# Fitting a minibinder to the surface of Cmr5

The surface this binder covers is a loop at the start of the target chain, together with the helices beside it. Aromatic and aliphatic side chains make up much of the patch, with charged ones among them. The target is the CRISPR type III-B/RAMP module-associated protein Cmr5 from Electrothrix, and the binder is an 86-residue minibinder that meets it mainly through its third and fourth helices.

The target sequence, which may be one domain of the protein: MVEFSYQEPVYLALGQKMYEHFLTNKEKGNAVSILSDAMTVLRQLGTAGLNLWIDAKNTERGFIRDTLDKQKEATDRLGLGSRLTLPEAQDIDTAWSNLENLMRVLLYAKYYANTREKQE

The starting binder: MSLYSKLSKDDLESEYDRELYLALKKAVKEIRKEFKKEGNTDLLDFILDLQDALQEILNEHPGVDEDKAKRIARYLMDEGVEEFLQ

Here is the predicted structure of the unmutated complex.
Amino acid sequence: MVEFSYQEPVYLALGQKMYEHFLTNKEKGNAVSILSDAMTVLRQLGTAGLNLWIDAKNTERGFIRDTLDKQKEATDRLGLGSRLTLPEAQDIDTAWSNLENLMRVLLYAKYYANTREKQE
Amino acid sequence: MSLYSKLSKDDLESEYDRELYLALKKAVKEIRKEFKKEGNTDLLDFILDLQDALQEILNEHPGVDEDKAKRIARYLMDEGVEEFLQ
Repeated sequence: MVEFSYQEPVYLALGQKMYEHFLTNKEKGNAVSILSDAMTVLRQLGTAGLNLWIDAKNTERGFIRDTLDKQKEATDRLGLGSRLTLPEAQDIDTAWSNLENLMRVLLYAKYYANTREKQE
Repeated sequence: MSLYSKLSKDDLESEYDRELYLALKKAVKEIRKEFKKEGNTDLLDFILDLQDALQEILNEHPGVDEDKAKRIARYLMDEGVEEFLQ
């Protein structure tokens, strides 16, 4: 009866994995800048726009989508489908919640990246 | 980001509240012990296991107010995550 939907730790852990995946790229950009831009694209153009934006520079940006695809159980809990597809939502509140979940993962990845890079 | 929830005295007011608290706390400790025994340091796996275990326990304690039960569970999950990261 009580639905426990506390997702904050999931965003944190996925964000951490996303930055760790970024570190495996050989052609590195700036992780904080890339994640900031991804958030802007997601906000303005949705997941379809984000997918195209990632594809345009997949070697630098692919870590975002690849991380989520590798973490199937976690992304399913956040309402995120394979290759950043959003499952058909039953109502607008669910659709906004799923989009917000993705936005928060990106935000935590950016935050984690920023803290890790300051330690150098 | 806030990983730190707080509980008030009112959250543990009744015997039912305290029974829920103890059941949740025990589950977090048992899962933490299991991860330590296996040498598993994957934070995401730990969090997913906690979500499942705490949901089961919440389902077994319907006598606690829903908002209060969620606050208790969030607090104990945050505490468990912080201990896992040490």

Every structure and binding outcome here comes from computation, and none from measurement. Each step makes a substitution in the incumbent, the best design so far, and the variant takes over only if it is predicted to bind better.

## Helix 3 against the target's helices

If the Leu44Val variant were made, would it lose grip on the target? Yes, its predicted grip loosens sharply. In helix 3 of the starting binder, Leu44 nestles among the target's Ala13, Leu14, Lys17, Gln71 and Ala74. Val44 touches target Leu12 instead, and the whole binder sits differently. Valine is shorter and branches closer to the backbone, so it probably cannot fill the space that leucine does. Leu44 stays.

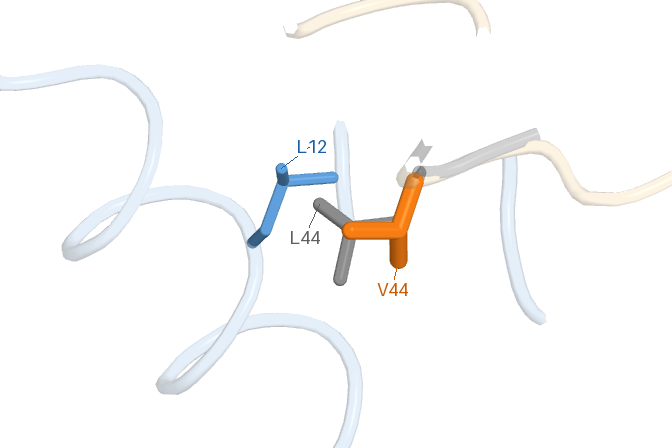
Leu44Val near target Leu12, with the earlier binder laid onto the variant's pose, the old side chain in gray, the new one in orange and the target in blue. In every panel, a dashed line is a polar contact in that particular model; the text counts only contacts that most of the models share.

Does binding get worse or better with Ile47Tyr? Much worse, according to the prediction. One turn along the helix, the binder's Ile47 rests against the target's Pro9 and Val10. With tyrosine there, the binder has no reliable placement, leaving no new contacts to interpret. A plausible reading is that the ring needs more room than this spot offers. The incumbent stands.

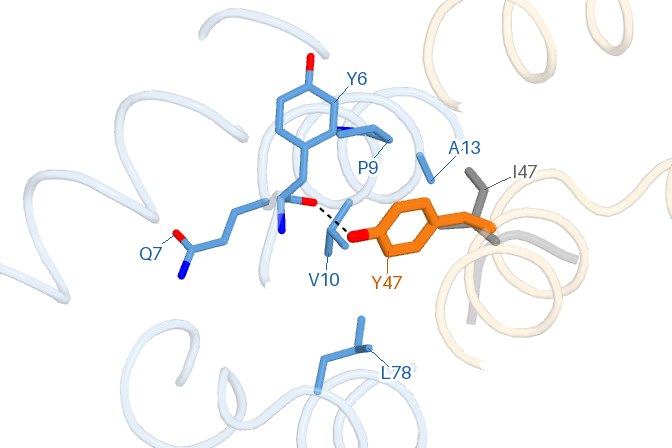
Ile47Tyr, with target residues including Pro9, Val10 and Ala13.

Would Ile47Trp make a stronger or a weaker candidate? Far weaker, the modelling suggests. Isoleucine's fit against target Pro9 and Val10 again gives way to an uncertain complex, and the substitution is dropped. Tryptophan brings plenty of hydrophobic surface, so its failure alongside tyrosine points to size or shape as the problem.

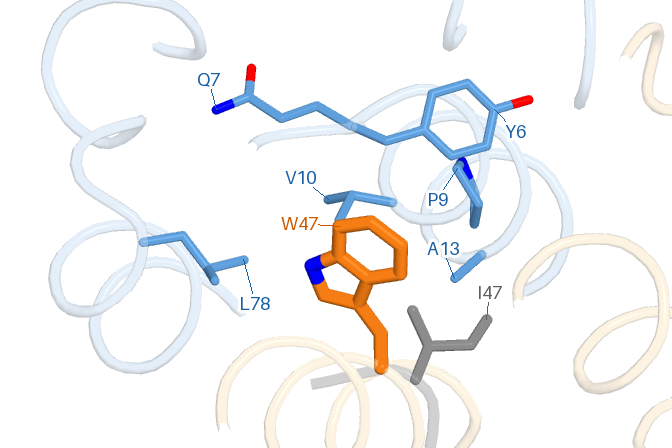
Ile47Trp, with target residues including Tyr6, Pro9 and Val10.

## Helix 4 beside the aromatic loop

If you tried Arg74Lys, what would you anticipate for binding? Essentially no change is predicted. Arg74, in the binder's helix 4, lies against Phe4 and Tyr6 of the target's loop. Lysine keeps the positive charge and a flexible hydrocarbon stem, and touches only Tyr6. The contact with Phe4 appears dispensable from this position, but with nothing gained, arginine remains.

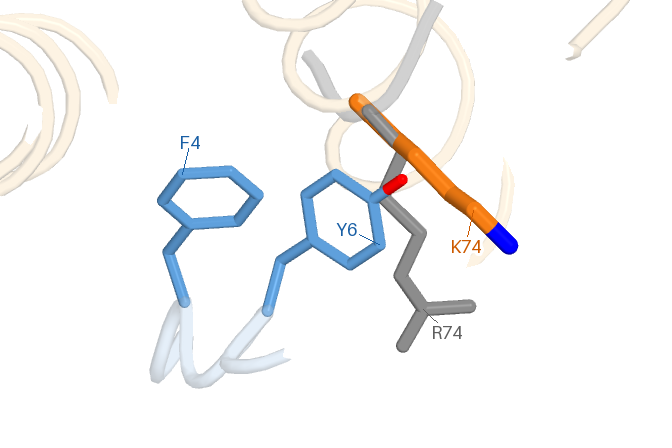
Arg74Lys beside target Phe4 and Tyr6.

After Arg74Tyr, does the binder attach better than before? No, it is predicted to attach less well. Tyrosine touches target Phe4 and Tyr6, as arginine does. Elsewhere, binder Gln51 gains a contact with Phe4, while binder Met1 loses one with target Tyr108. This exchange does not clearly explain the decline, and the variant is set aside.

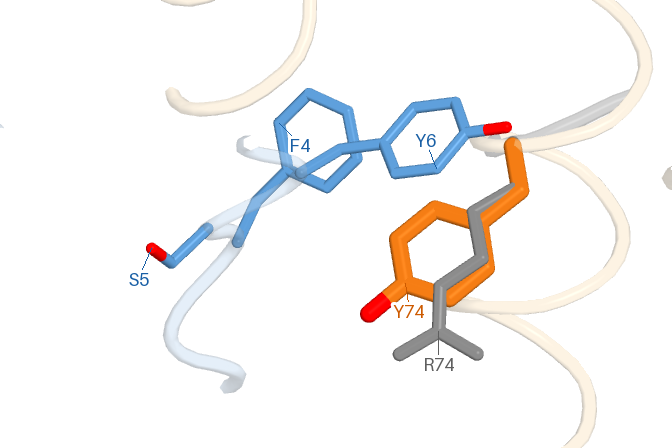
Arg74Tyr alongside target Phe4, Ser5 and Tyr6.

## The charged contacts

Would Asp52Met cost the binder its grip? Yes, the computed grip is much looser. Asp52, in binder helix 3, forms a salt bridge with target Arg77 but also sits near the like charge of target Glu73. Methionine removes both the attraction and the repulsion, and no dependable binding arrangement emerges. The salt bridge may well be worth more than the repulsion costs. Asp52 is kept.

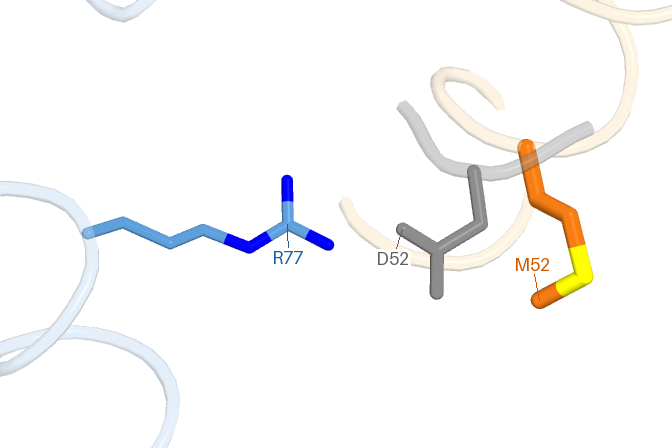
Asp52Met next to target Arg77.

Is binding worse or better with Asp42Trp? Most likely far worse, going by the prediction. Asp42 sits in the binder loop just before helix 3 and pairs with the positive charge of target Lys17. Tryptophan cannot make that salt bridge, and the variant cannot be placed with confidence. Lost charge, added bulk or both could be responsible. The incumbent keeps its aspartate.

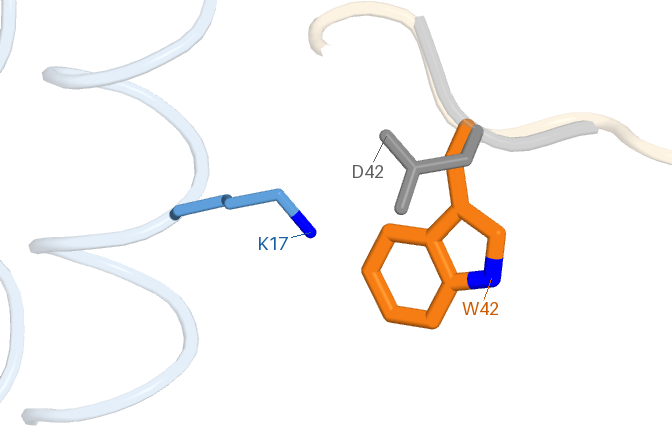
Asp42Trp near target Lys17, with the variant laid onto the earlier design's pose.

## Along helix 4, facing target Phe4, Tyr6 and Pro9

Is the Arg74Trp variant a stronger or a weaker candidate? Weaker, it seems from the modelling, so it is not carried forward. Tryptophan retains arginine's contact with target Tyr6 but not with Phe4. Binder Gln51 loses its hydrogen bonds to the target's Tyr6 backbone and Arg77, and leans on Phe4 instead. Binder Leu48 trades target Glu73 for Leu78, and binder Leu43 picks up target Leu12. The large ring may shift the interface enough to break polar contacts that the new packing cannot replace.

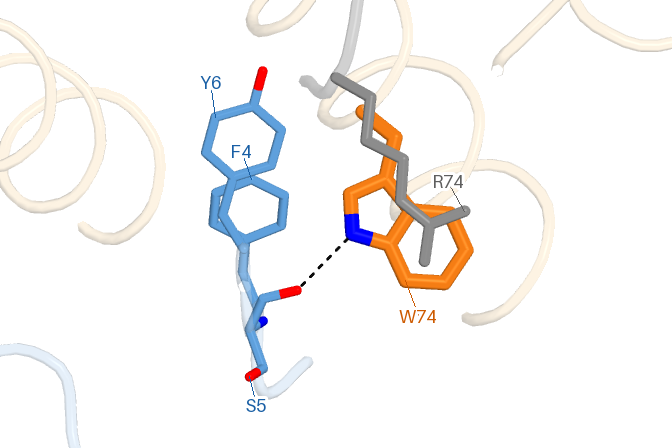
Arg74Trp with target Phe4, Ser5 and Tyr6.

What would you expect from trying Val81Leu? A decline in predicted binding. Val81, farther along binder helix 4, only grazes target Pro9. Leucine reaches it properly, but binder Arg74 loses touch with target Phe4. Arg74Lys gives up that same contact without penalty, so the contacts leave this result unexplained. Valine stays.

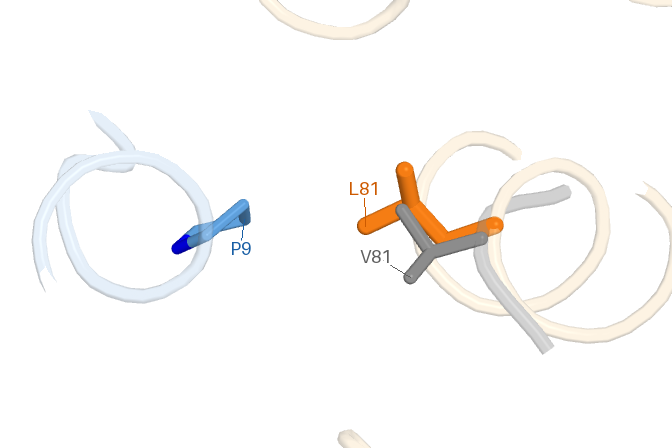
Val81Leu beside target Pro9.

Does the binder attach better after Arg74Met? No, it is computed to attach about as before, and the incumbent is unchanged. Like lysine, methionine holds on to target Tyr6 and lets go of Phe4. Since it is uncharged, position 74 apparently has little need of a positive charge. What arginine, lysine and methionine share is a long, flexible chain, which may settle against Tyr6 more easily than a rigid ring.

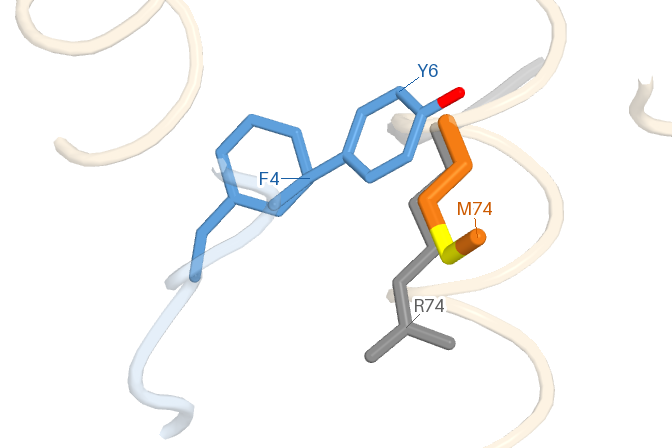
Arg74Met next to target Phe4 and Tyr6.

If Met77Trp were made, would the binder lose grip? Yes, a large loss is predicted. The binder's Met77 reaches from helix 4 to the target's Phe4, Tyr6 and Pro9, whereas the tryptophan variant finds no convincing position on the target. Methionine can bend to fit among these rings, and a broad, flat indole probably cannot. Met77 remains.

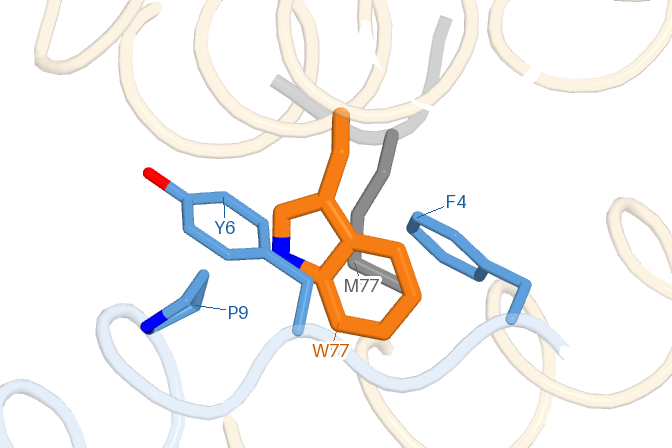
Met77Trp among target Phe4, Tyr6 and Pro9.

## Helices 3 and 4 along the start of the target chain

Does Ile47Thr make binding worse or better? Most likely neither, as predicted binding is about level. Threonine is branched like isoleucine, though smaller and more polar, and preserves the contacts with target Pro9 and Val10. Binder Leu43 and Val81 gain contacts with target Leu12 and Pro9 respectively, and binder Gln51 adds a hydrogen bond to target Gln7, while binder Arg74 parts from target Phe4. A compact side chain seems acceptable here, but the extra contacts bring no clear advantage, and threonine is not adopted.

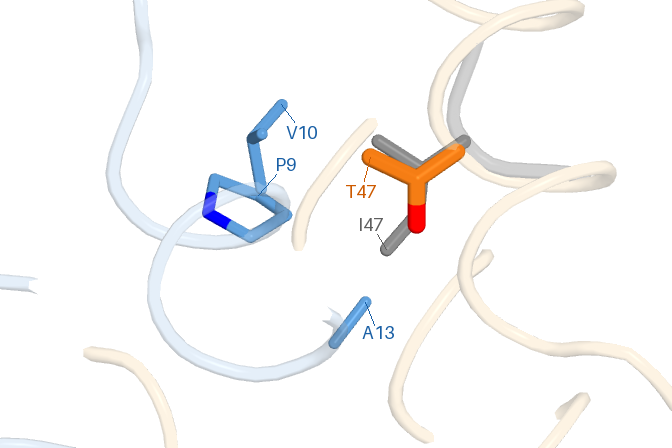
Ile47Thr facing target Pro9, Val10 and Ala13.

Would Lys70Asn give a stronger or a weaker candidate? Stronger, the prediction says. Lys70, in binder helix 4, rests against target Val2. Asparagine instead makes a hydrogen bond to the backbone of target Glu3, and binder Arg74 again loses its contact with target Phe4. Loops often leave backbone groups free for a short amide side chain to pair with, which may account for the gain. The Lys70Asn variant becomes the incumbent.

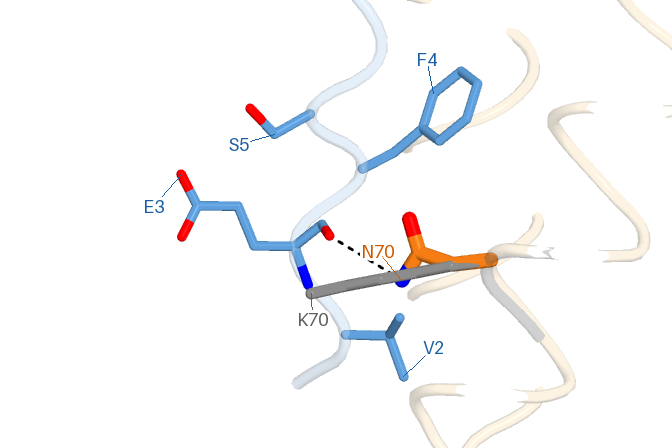
Lys70Asn alongside target Val2, Glu3, Phe4 and Ser5.

If you added Ile47Val to this incumbent, what would you anticipate? An improvement in computed binding. Valine is a carbon shorter than isoleucine yet still meets target Pro9 and Val10, while binder Met77 loses its contact with target Tyr6. The contacts alone do not explain the gain. One inference that fits every variant at position 47 is a tight, nonpolar site: rings are too big, threonine is small but polar, and valine is both small and hydrophobic. Threonine was tried before Asn70 arrived, however, so the comparison is imperfect. Lys70Asn/Ile47Val is now the incumbent.

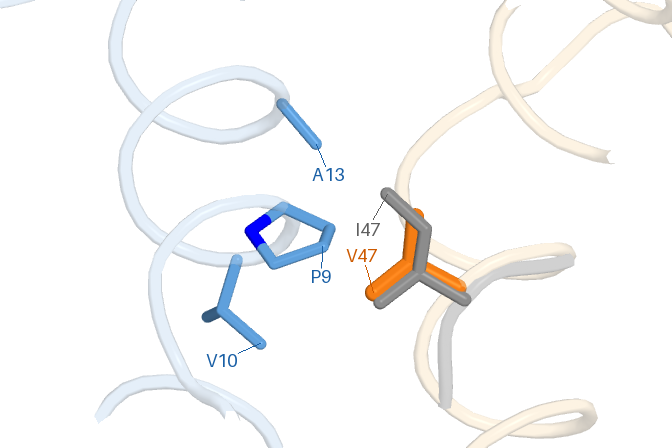
Ile47Val facing target Pro9, Val10 and Ala13.

On this new background, does Arg74Tyr help the binder attach? No, it is again predicted to attach less well. Arg74 now touches only target Tyr6. Tyrosine reaches both Phe4 and Tyr6, and binder Met77 regains its own contact with Tyr6. The added contacts do not account for a decline, but the same result on two backgrounds suggests that a ring suits this position poorly. Arginine is retained.

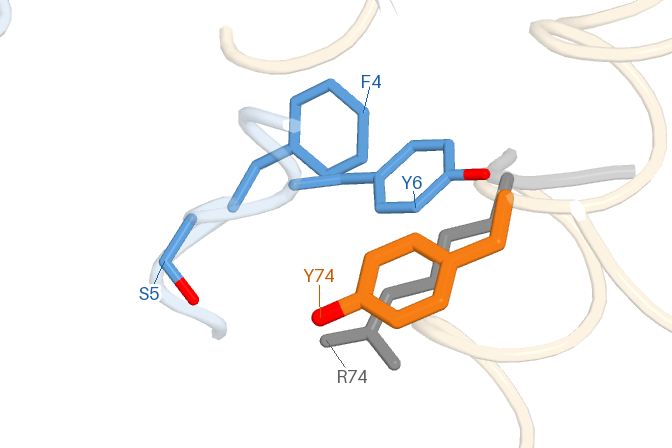
Arg74Tyr near target Phe4, Ser5 and Tyr6.

Would the binder lose grip with Leu54Phe? No, its modelled grip stays about the same. Leu54, in binder helix 3, presses against target Phe4, and phenylalanine does likewise. The backbone hydrogen bond from binder Leu48 to target Arg77 disappears. Pairing two aromatic rings seems to offer no net benefit here, so the incumbent keeps leucine.

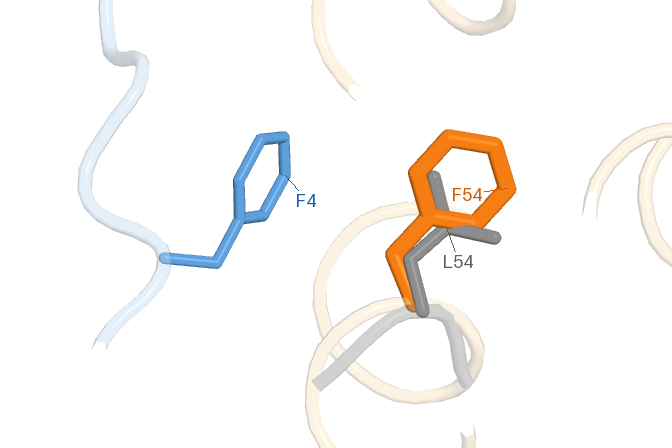
Leu54Phe beside target Phe4.

## The whole interface

The best design overall is Ile47Val/Lys70Asn. It is predicted to bind far better than the starting binder, and its interface is modelled with confidence.

Its sequence: MSLYSKLSKDDLESEYDRELYLALKKAVKEIRKEFKKEGNTDLLDFVLDLQDALQEILNEHPGVDEDKANRIARYLMDEGVEEFLQ

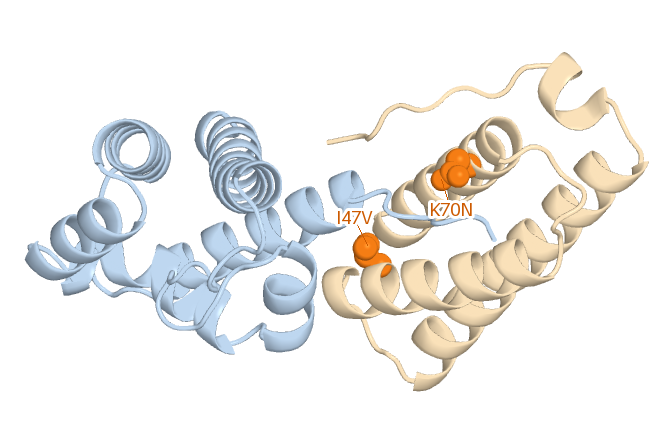
The final complex, with the target in pale blue, the binder in pale orange and the Ile47Val/Lys70Asn side chains as orange spheres.

Against the target's helices, the predictions favor aliphatic side chains of closely matched size. Binder position 44 prefers leucine to the shorter valine, whereas position 47 does best with valine against target Pro9 and Val10. Leu43 and Leu48 extend this face of the binder. The predictions also favor keeping aspartates at 42 and 52, opposite target Lys17 and Arg77.

Along the target's loop, the binder's Leu54, Leu58, Ala73 and Met77 gather around Phe4. Binder Gln51 and Gln55 hydrogen-bond to the loop's backbone and Asp78 to target Tyr6, although no step tests these polar residues. Position 54 accepts leucine or phenylalanine, and position 74 suits a long, flexible chain, charged or not. Asparagine is favored over lysine at 70, though its hydrogen bond does not appear among the final design's contacts, so the reason remains tentative.

Above all, the predictions argue against adding bulk in the hope of more contact. They favor avoiding tyrosine and tryptophan at binder positions 47 and 74, tryptophan at 42 and 77, and leucine at 81.